The starting design is an antibody Fv modelled against the ATP-dependent Clp protease adapter protein ClpS from Alphaproteobacteria. Its heavy chain lies mainly on loops of the target and its light chain mainly on helices. All structures and binding effects described here are computed, not measured.

Target sequence: MSDIFSAADKPSTIERPKDETRPKLARPRLHKVILLNDDYTPREFVVMLLKAEFGMNEPQALGVMLTAHRRGACVVAVFPRDVAETKSARASDAARAKGYPLMFTTEPEE

Starting design: VH: EVQLVQSGAEVKKPGESLKISCKGSGYTSTRGSIGWVRQMPGKGLEWMGIIFMEINLKRYSPSFQGQVTISADKSITTAYLQWSSLKASDTAMYYCARLGNTGRERDRHLWGQGTLVTVSS VL: DIVMTQTPLSSPVTLGQPASISCRSSQSLADIMGDNLLSWLQQRPGQPPRLLIYEASKLESGVPDRFSGSGAGTDFTLKISRVEAEDVGVYYCMQTKQLPITFGGGTKVEIK

Computed backbone of the complex, before any changes:
Amino acid sequence: MSDIFSAADKPSTIERPKDETRPKLARPRLHKVILLNDDYTPREFVVMLLKAEFGMNEPQALGVMLTAHRRGACVVAVFPRDVAETKSARASDAARAKGYPLMFTTEPEE
Amino acid sequence: EVQLVQSGAEVKKPGESLKISCKGSGYTSTRGSIGWVRQMPGKGLEWMGIIFMEINLKRYSPSFQGQVTISADKSITTAYLQWSSLKASDTAMYYCARLGNTGRERDRHLWGQGTLVTVSS
Amino acid sequence: DIVMTQTPLSSPVTLGQPASISCRSSQSLADIMGDNLLSWLQQRPGQPPRLLIYEASKLESGVPDRFSGSGAGTDFTLKISRVEAEDVGVYYCMQTKQLPITFGGGTKVEIK
Repeated sequence: MSDIFSAADKPSTIERPKDETRPKLARPRLHKVILLNDDYTPREFVVMLLKAEFGMNEPQALGVMLTAHRRGACVVAVFPRDVAETKSARASDAARAKGYPLMFTTEPEE
Repeated sequence: EVQLVQSGAEVKKPGESLKISCKGSGYTSTRGSIGWVRQMPGKGLEWMGIIFMEINLKRYSPSFQGQVTISADKSITTAYLQWSSLKASDTAMYYCARLGNTGRERDRHLWGQGTLVTVSS
Repeated sequence: DIVMTQTPLSSPVTLGQPASISCRSSQSLADIMGDNLLSWLQQRPGQPPRLLIYEASKLESGVPDRFSGSGAGTDFTLKISRVEAEDVGVYYCMQTKQLPITFGGGTKVEIK
């Protein structure tokens, strides 16, 4: 089931009192961090990277890796946009530093 | 269906340059990779290297590092294998291929039809 | 680099009889999930290679079930239960556990 948001993820709503026809306040946009499967990065490295960069335990990391293998991609985590983009880039760069093609991307949760 | 289609056979002299191509078609993913395999006449298969086109990452087999250049133009899903100065010992069949761990649903093990390169004086 | 050693180099066989090809790797091909990342390829005369077996024992779609693979770790076998004329060619084992991808030296299967 869905997780409890941290304080940094709380929705933000603003409504302008003098114009009732204006749109309601929008919630903060969250972004998924997505692991993309590739057929070349060693599975051991994928698991190690998920643990190191996203704080997963081994069962969690194995589950994410297996889902990405079967379905082509797997959601790793959800963060506010700037955090999601930073963590995605950092994880991708760590893979690149080892010469592996493993890639993380982001997209809006909507 | 996803296919790898290679450029035609080449007959060259030692010292000439050459660039051969491998075009992916039936594209089903934004992440493309194309590897290169050499097969010398009457010999086995030798993995030369790979390009991961989306991120422009190249990996070479140690035996081929510095001997050839692998490149790509991802806008046309095409990889290239290039020599600056051919030797007679470069005479071989060159395959492009996707050879990684086969995913059951999305990724395919694929070979191009091969490009015969003949280098003779 | 993972070295792949294939035996025999040549396997002449009587039509309808079995053939067996061995492949040894210089290090384990088992991954963290326990899958053995070893494939078998067939190259018929004048054709590119094609995949027969992946993950040591899984039959690729469209491959006749007279082909089977077994083994784990560093020791793998491809068997053809009844060799047919169309099975003539060179067979390669290939590891995909790590880059560089490496191949066995090949085994030529021919009808005697």

Residues are numbered sequentially along each chain, not by an antibody scheme. Target Tyr40 meets heavy-chain Ile50 and Phe52 and light-chain Ile101, and hydrogen-bonds to the CDR-H3 backbone. Heavy-chain Phe52, Ile55 and Leu57 gather around target Pro101, while light-chain Asp31 and Asp35 form salt bridges with target Arg43. Each variant adds one edit to the template, the best design so far.

Light-chain p.Glu55Asp shortens an acidic CDR-L2 residue that only grazes target Arg43. The predicted outcome is essentially no change in affinity, and the template stands. Aspartate has no persistent contact with the target, suggesting that the original contact contributes little.

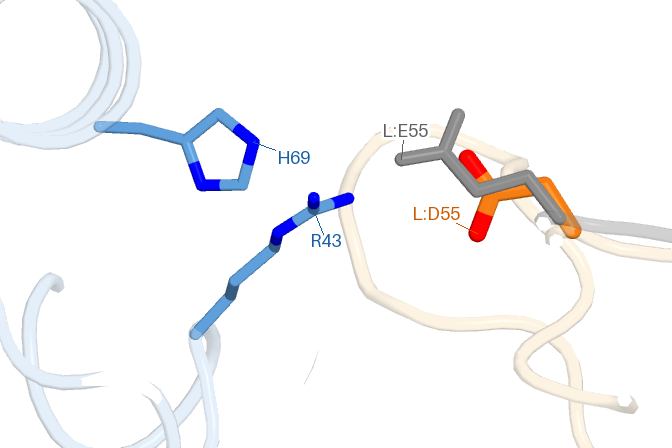
Light-chain p.Glu55Asp is shown with target Arg43 and His69, with the old side chain in gray, the new one in orange and target residues in blue. In every panel, a dashed line is a polar contact in that particular model; a bond that most other predictions lack is treated as absent in the text.

Heavy-chain p.Glu105Gly removes a CDR-H3 side chain that brushes target Arg70 and Arg71. Upon this edit, the complex is predicted to form about as readily, and glutamate is retained. Glycine makes no lasting contact, and a hydrogen bond from the light-chain Ile32 backbone to target Glu44 disappears. Neither loss appears important.

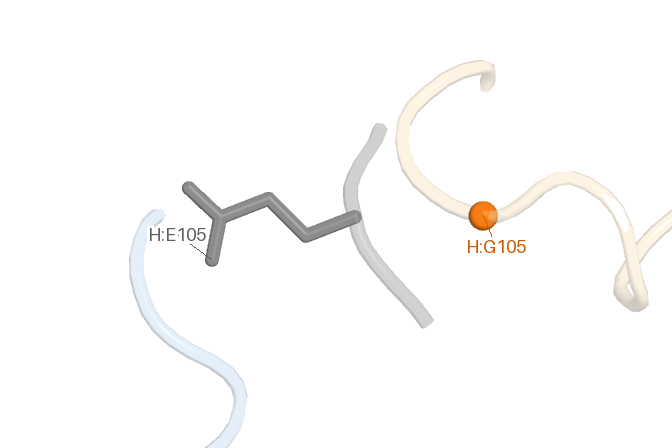
Heavy-chain p.Glu105Gly is shown with the old binder superposed on the new pose and no target residue near enough to draw.

Light-chain p.Leu99Phe replaces a CDR-L3 leucine in marginal contact with target Tyr40. The variant shows better predicted binding and becomes the template. Phenylalanine rests against Tyr40, and its broader aromatic surface probably covers the tyrosine more fully. Other shifts may contribute: heavy-chain Leu57 gains contact with target Gly99, and backbone hydrogen bonding to target Asp39 rearranges to involve heavy-chain Thr102 as well as Asn101. Light-chain Ile32 loses its backbone bond to target Glu44.

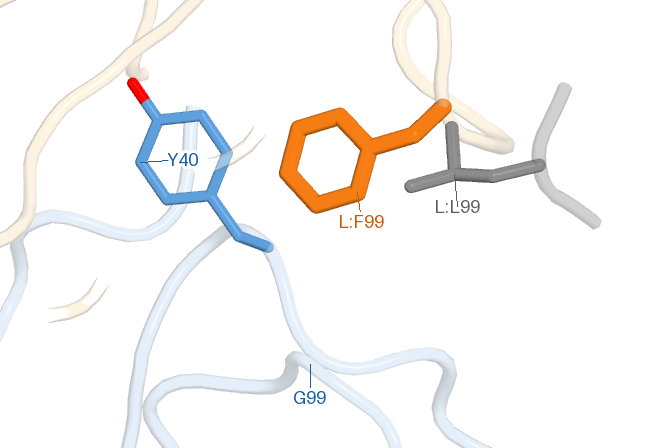
Light-chain p.Leu99Phe is shown with target Tyr40 and Gly99.

Heavy-chain p.Arg104Tyr alters a CDR-H3 arginine that hydrogen-bonds to the target backbone at His69 and Arg70 and lies against target Gly72. Computed scoring places the variant roughly level with the template, which is kept. Tyrosine leans on His69 and Arg70, so the new packing may offset the lost hydrogen bonds.

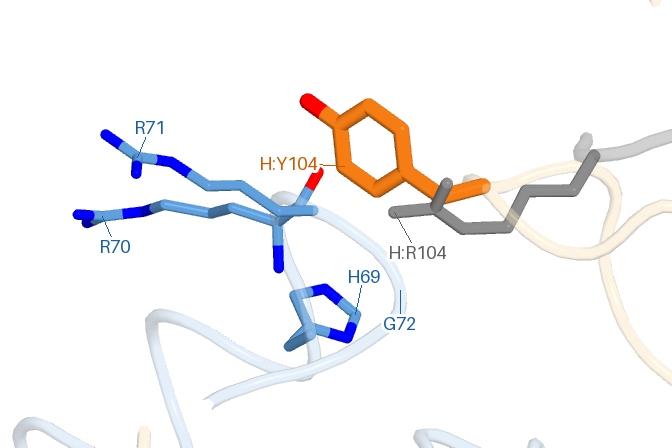
Heavy-chain p.Arg104Tyr is shown with target His69, Arg70, Arg71 and Gly72, with the old binder superposed on the new pose.

Heavy-chain p.Leu99Val shortens a CDR-H3 residue whose backbone hydrogen-bonds to target Tyr40. The prediction is for little change in affinity, so leucine stays. Valine only skims Tyr40 and the bond is lost, perhaps at little cost because other residues still hold the tyrosine.

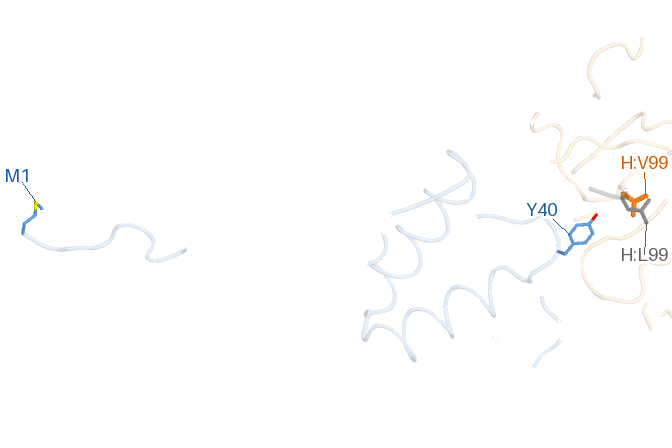
Heavy-chain p.Leu99Val is shown with target Met1 and Tyr40.

Heavy-chain p.Phe52Val exchanges the CDR-H2 ring that contacts target Tyr40 and Pro101 for a small branched side chain. With this edit, the complex is expected to form far less readily, and the template is unchanged. Valine keeps Pro101 but not Tyr40. Light-chain Ile101 gains contact with Tyr40, while heavy-chain Leu57 and Thr102 lose packing against target Gly99 and Asp39, respectively. Valine is probably too short to bridge the two target rings.

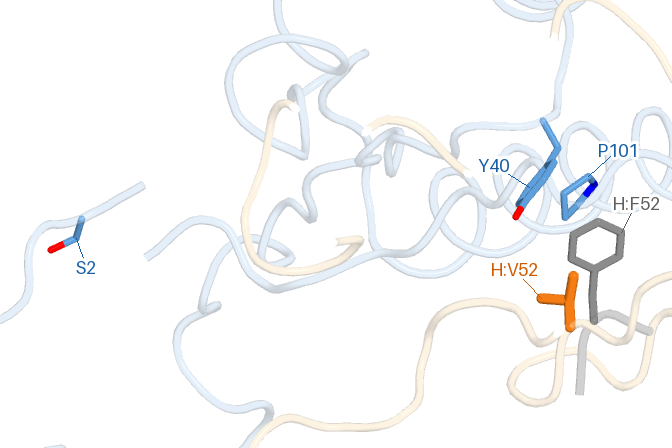
Heavy-chain p.Phe52Val is shown with target Ser2, Tyr40 and Pro101.

Light-chain p.Asp35Trp puts a large aromatic residue in place of a CDR-L1 aspartate that forms a salt bridge with target Arg43. The variant shows essentially unchanged binding in the model and is not carried forward. Tryptophan spreads over target Arg43, Leu66 and His69, while light-chain Asp31 ceases to pack against Arg43. The added surface plausibly balances the lost charge pair.

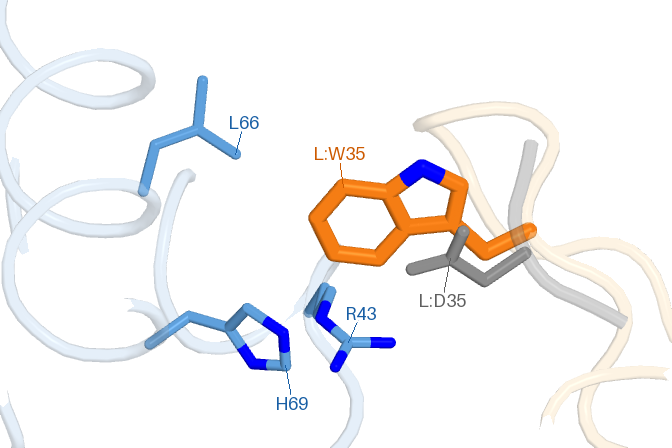
Light-chain p.Asp35Trp is shown with target Arg43, Leu66 and His69.

Heavy-chain p.Asp107Asn neutralizes a CDR-H3 residue in slight contact with the similarly charged target Asp39. Its predicted binding is about level with that of the template, which remains in place. Asparagine sits against Asp39 and hydrogen-bonds to it, but heavy-chain Asn101 loses its backbone bond to the same residue. One polar contact seems simply to replace another.

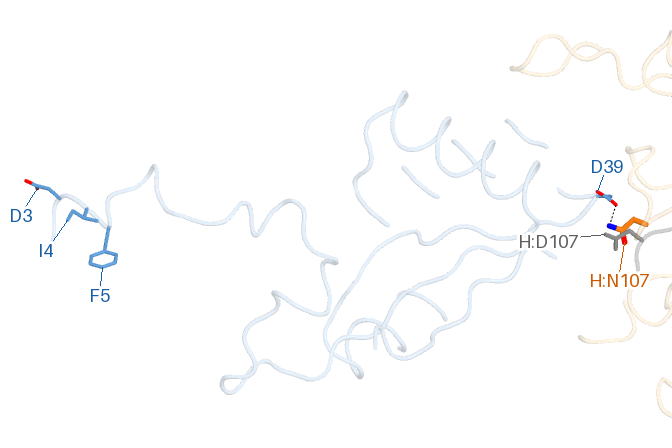
Heavy-chain p.Asp107Asn is shown with target Asp3, Ile4, Phe5 and Asp39.

Light-chain p.Ile32His changes a CDR-L1 isoleucine lying against Arg43 and Glu44 in a target helix. The predicted outcome is a loss of affinity, and isoleucine is kept. Histidine contacts Glu44 and bonds to it through its own backbone, but no longer packs against Arg43. A polar ring may suit the hydrocarbon stems of these charged residues less well than an aliphatic side chain does.

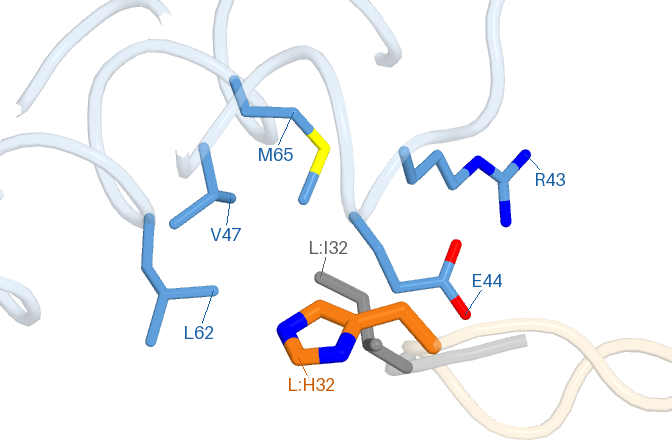
Light-chain p.Ile32His is shown with target Arg43, Glu44, Val47, Leu62 and Met65.

Heavy-chain p.Ile55Val trims one carbon from a CDR-H2 residue touching target Arg96, Pro101 and Met103. Upon this edit, the complex is predicted to form more readily, and the variant becomes the template. Valine retains all three partners, and nearby heavy-chain Leu57 gains contact with Arg96, although heavy-chain Thr102 loses its backbone bond to target Asp39. The smaller side chain may let CDR-H2 settle more closely on the target.

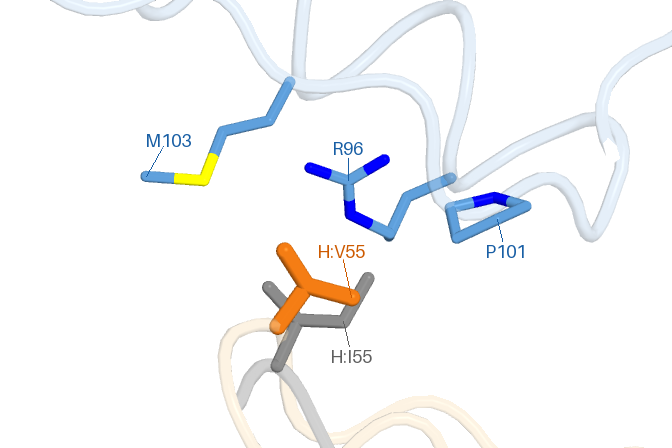
Heavy-chain p.Ile55Val is shown with target Arg96, Pro101 and Met103.

Light-chain p.Thr96Asn affects a CDR-L3 residue with no consistent target contact. The variant shows much the same predicted binding, and threonine remains. Asparagine just reaches target Asp39 and Tyr40, apparently too lightly to matter.

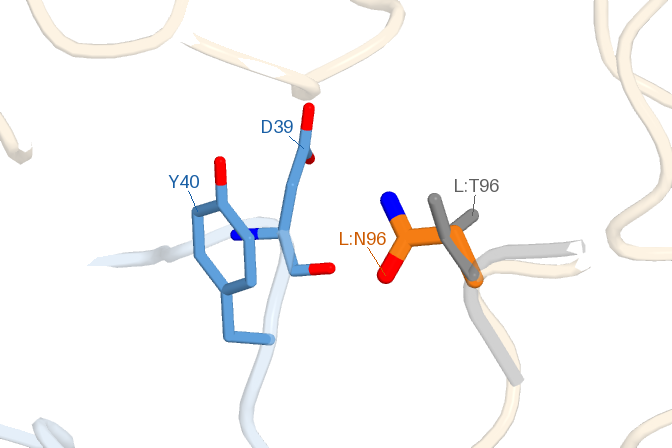
Light-chain p.Thr96Asn is shown with target Asp39 and Tyr40.

Heavy-chain p.Phe52Ala reduces the side chain spanning target Tyr40 and Pro101 to a methyl group. Computed scoring places the variant far below the template, so phenylalanine stays. Alanine scarcely reaches Pro101, and a new contact between heavy-chain Ser33 and Tyr40 does not compensate. Together with the valine result, this suggests that the position needs enough bulk to engage both target residues.

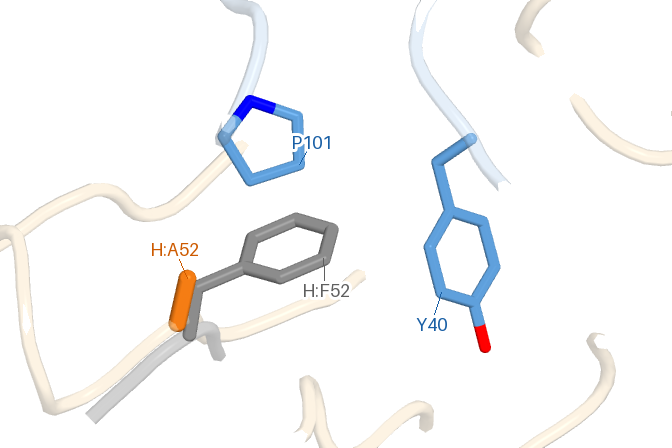
Heavy-chain p.Phe52Ala is shown with target Tyr40 and Pro101.

Heavy-chain p.Leu57Phe enlarges a CDR-H2 residue seated against target Arg96, Gly99, Tyr100 and Pro101. A loss of affinity is predicted, and the edit is dropped. Phenylalanine touches the same residues, but heavy-chain Val55 loses contact with Pro101, even as heavy-chain Thr102 regains its backbone bond to target Asp39. The larger, more rigid ring may crowd its neighbour away from the proline.

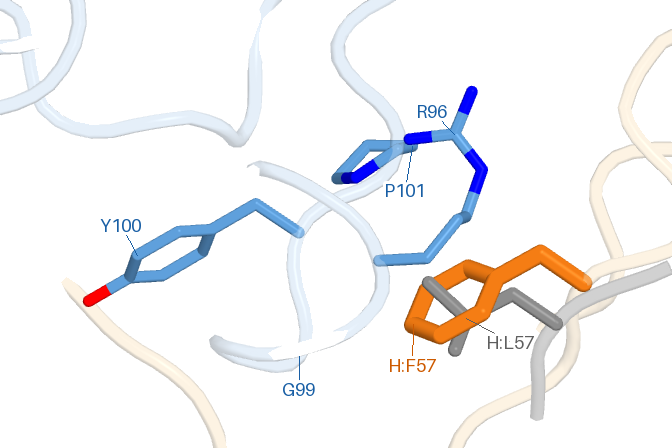
Heavy-chain p.Leu57Phe is shown with target Arg96, Gly99, Tyr100 and Pro101.

Heavy-chain p.Gly100Thr adds a side chain where the CDR-H3 backbone hydrogen-bonds to target Tyr40. After this edit, the complex is expected to form about as readily, and glycine is retained. Threonine trades that bond for packing against target Asp39 and Tyr40, while heavy-chain Arg31 gains a hydrogen bond to the backbone of target Asn37. These changes probably cancel.

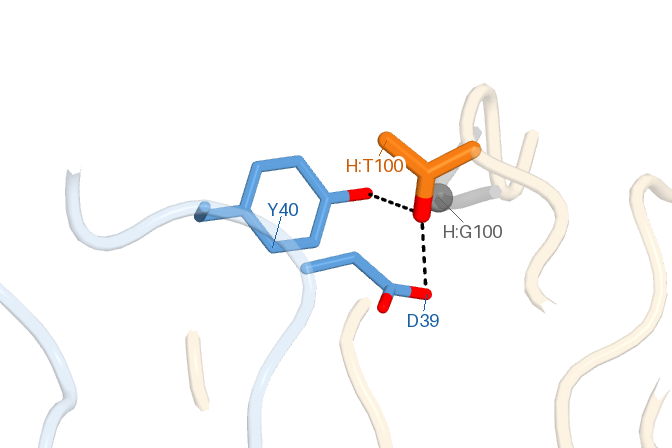
Heavy-chain p.Gly100Thr is shown with target Asp39 and Tyr40.

The best design overall carries light-chain p.Leu99Phe and heavy-chain p.Ile55Val. Its predicted binding is far better than that of the starting design, and its interface is modelled with confidence.

Final design: VH: EVQLVQSGAEVKKPGESLKISCKGSGYTSTRGSIGWVRQMPGKGLEWMGIIFMEVNLKRYSPSFQGQVTISADKSITTAYLQWSSLKASDTAMYYCARLGNTGRERDRHLWGQGTLVTVSS VL: DIVMTQTPLSSPVTLGQPASISCRSSQSLADIMGDNLLSWLQQRPGQPPRLLIYEASKLESGVPDRFSGSGAGTDFTLKISRVEAEDVGVYYCMQTKQFPITFGGGTKVEIK

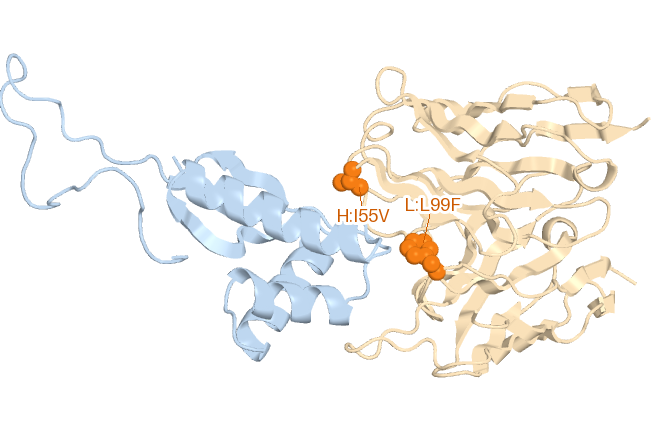
The whole final complex is shown with the target in pale blue, the binder in pale orange and the side chains that differ from the start as orange spheres.

Against ClpS, the predictions favor closely fitted hydrophobic packing around target Tyr40 and Pro101. Heavy-chain position 52 calls for a large side chain such as phenylalanine that reaches both, and light-chain position 99 for an aromatic ring against Tyr40. Beside target Arg96 and Pro101, smaller aliphatic residues are preferred: valine over isoleucine at heavy-chain position 55, and leucine over phenylalanine at 57. Target Arg43 is well served by aliphatic light-chain Ile32 with acidic residues nearby, although tryptophan can stand in for light-chain Asp35. The CDR-H3 edits tested, like those at light-chain positions 55 and 96, make little predicted difference. The changes to avoid, according to the models, are shrinking heavy-chain Phe52, enlarging heavy-chain Leu57 to an aromatic residue and placing a polar ring at light-chain position 32.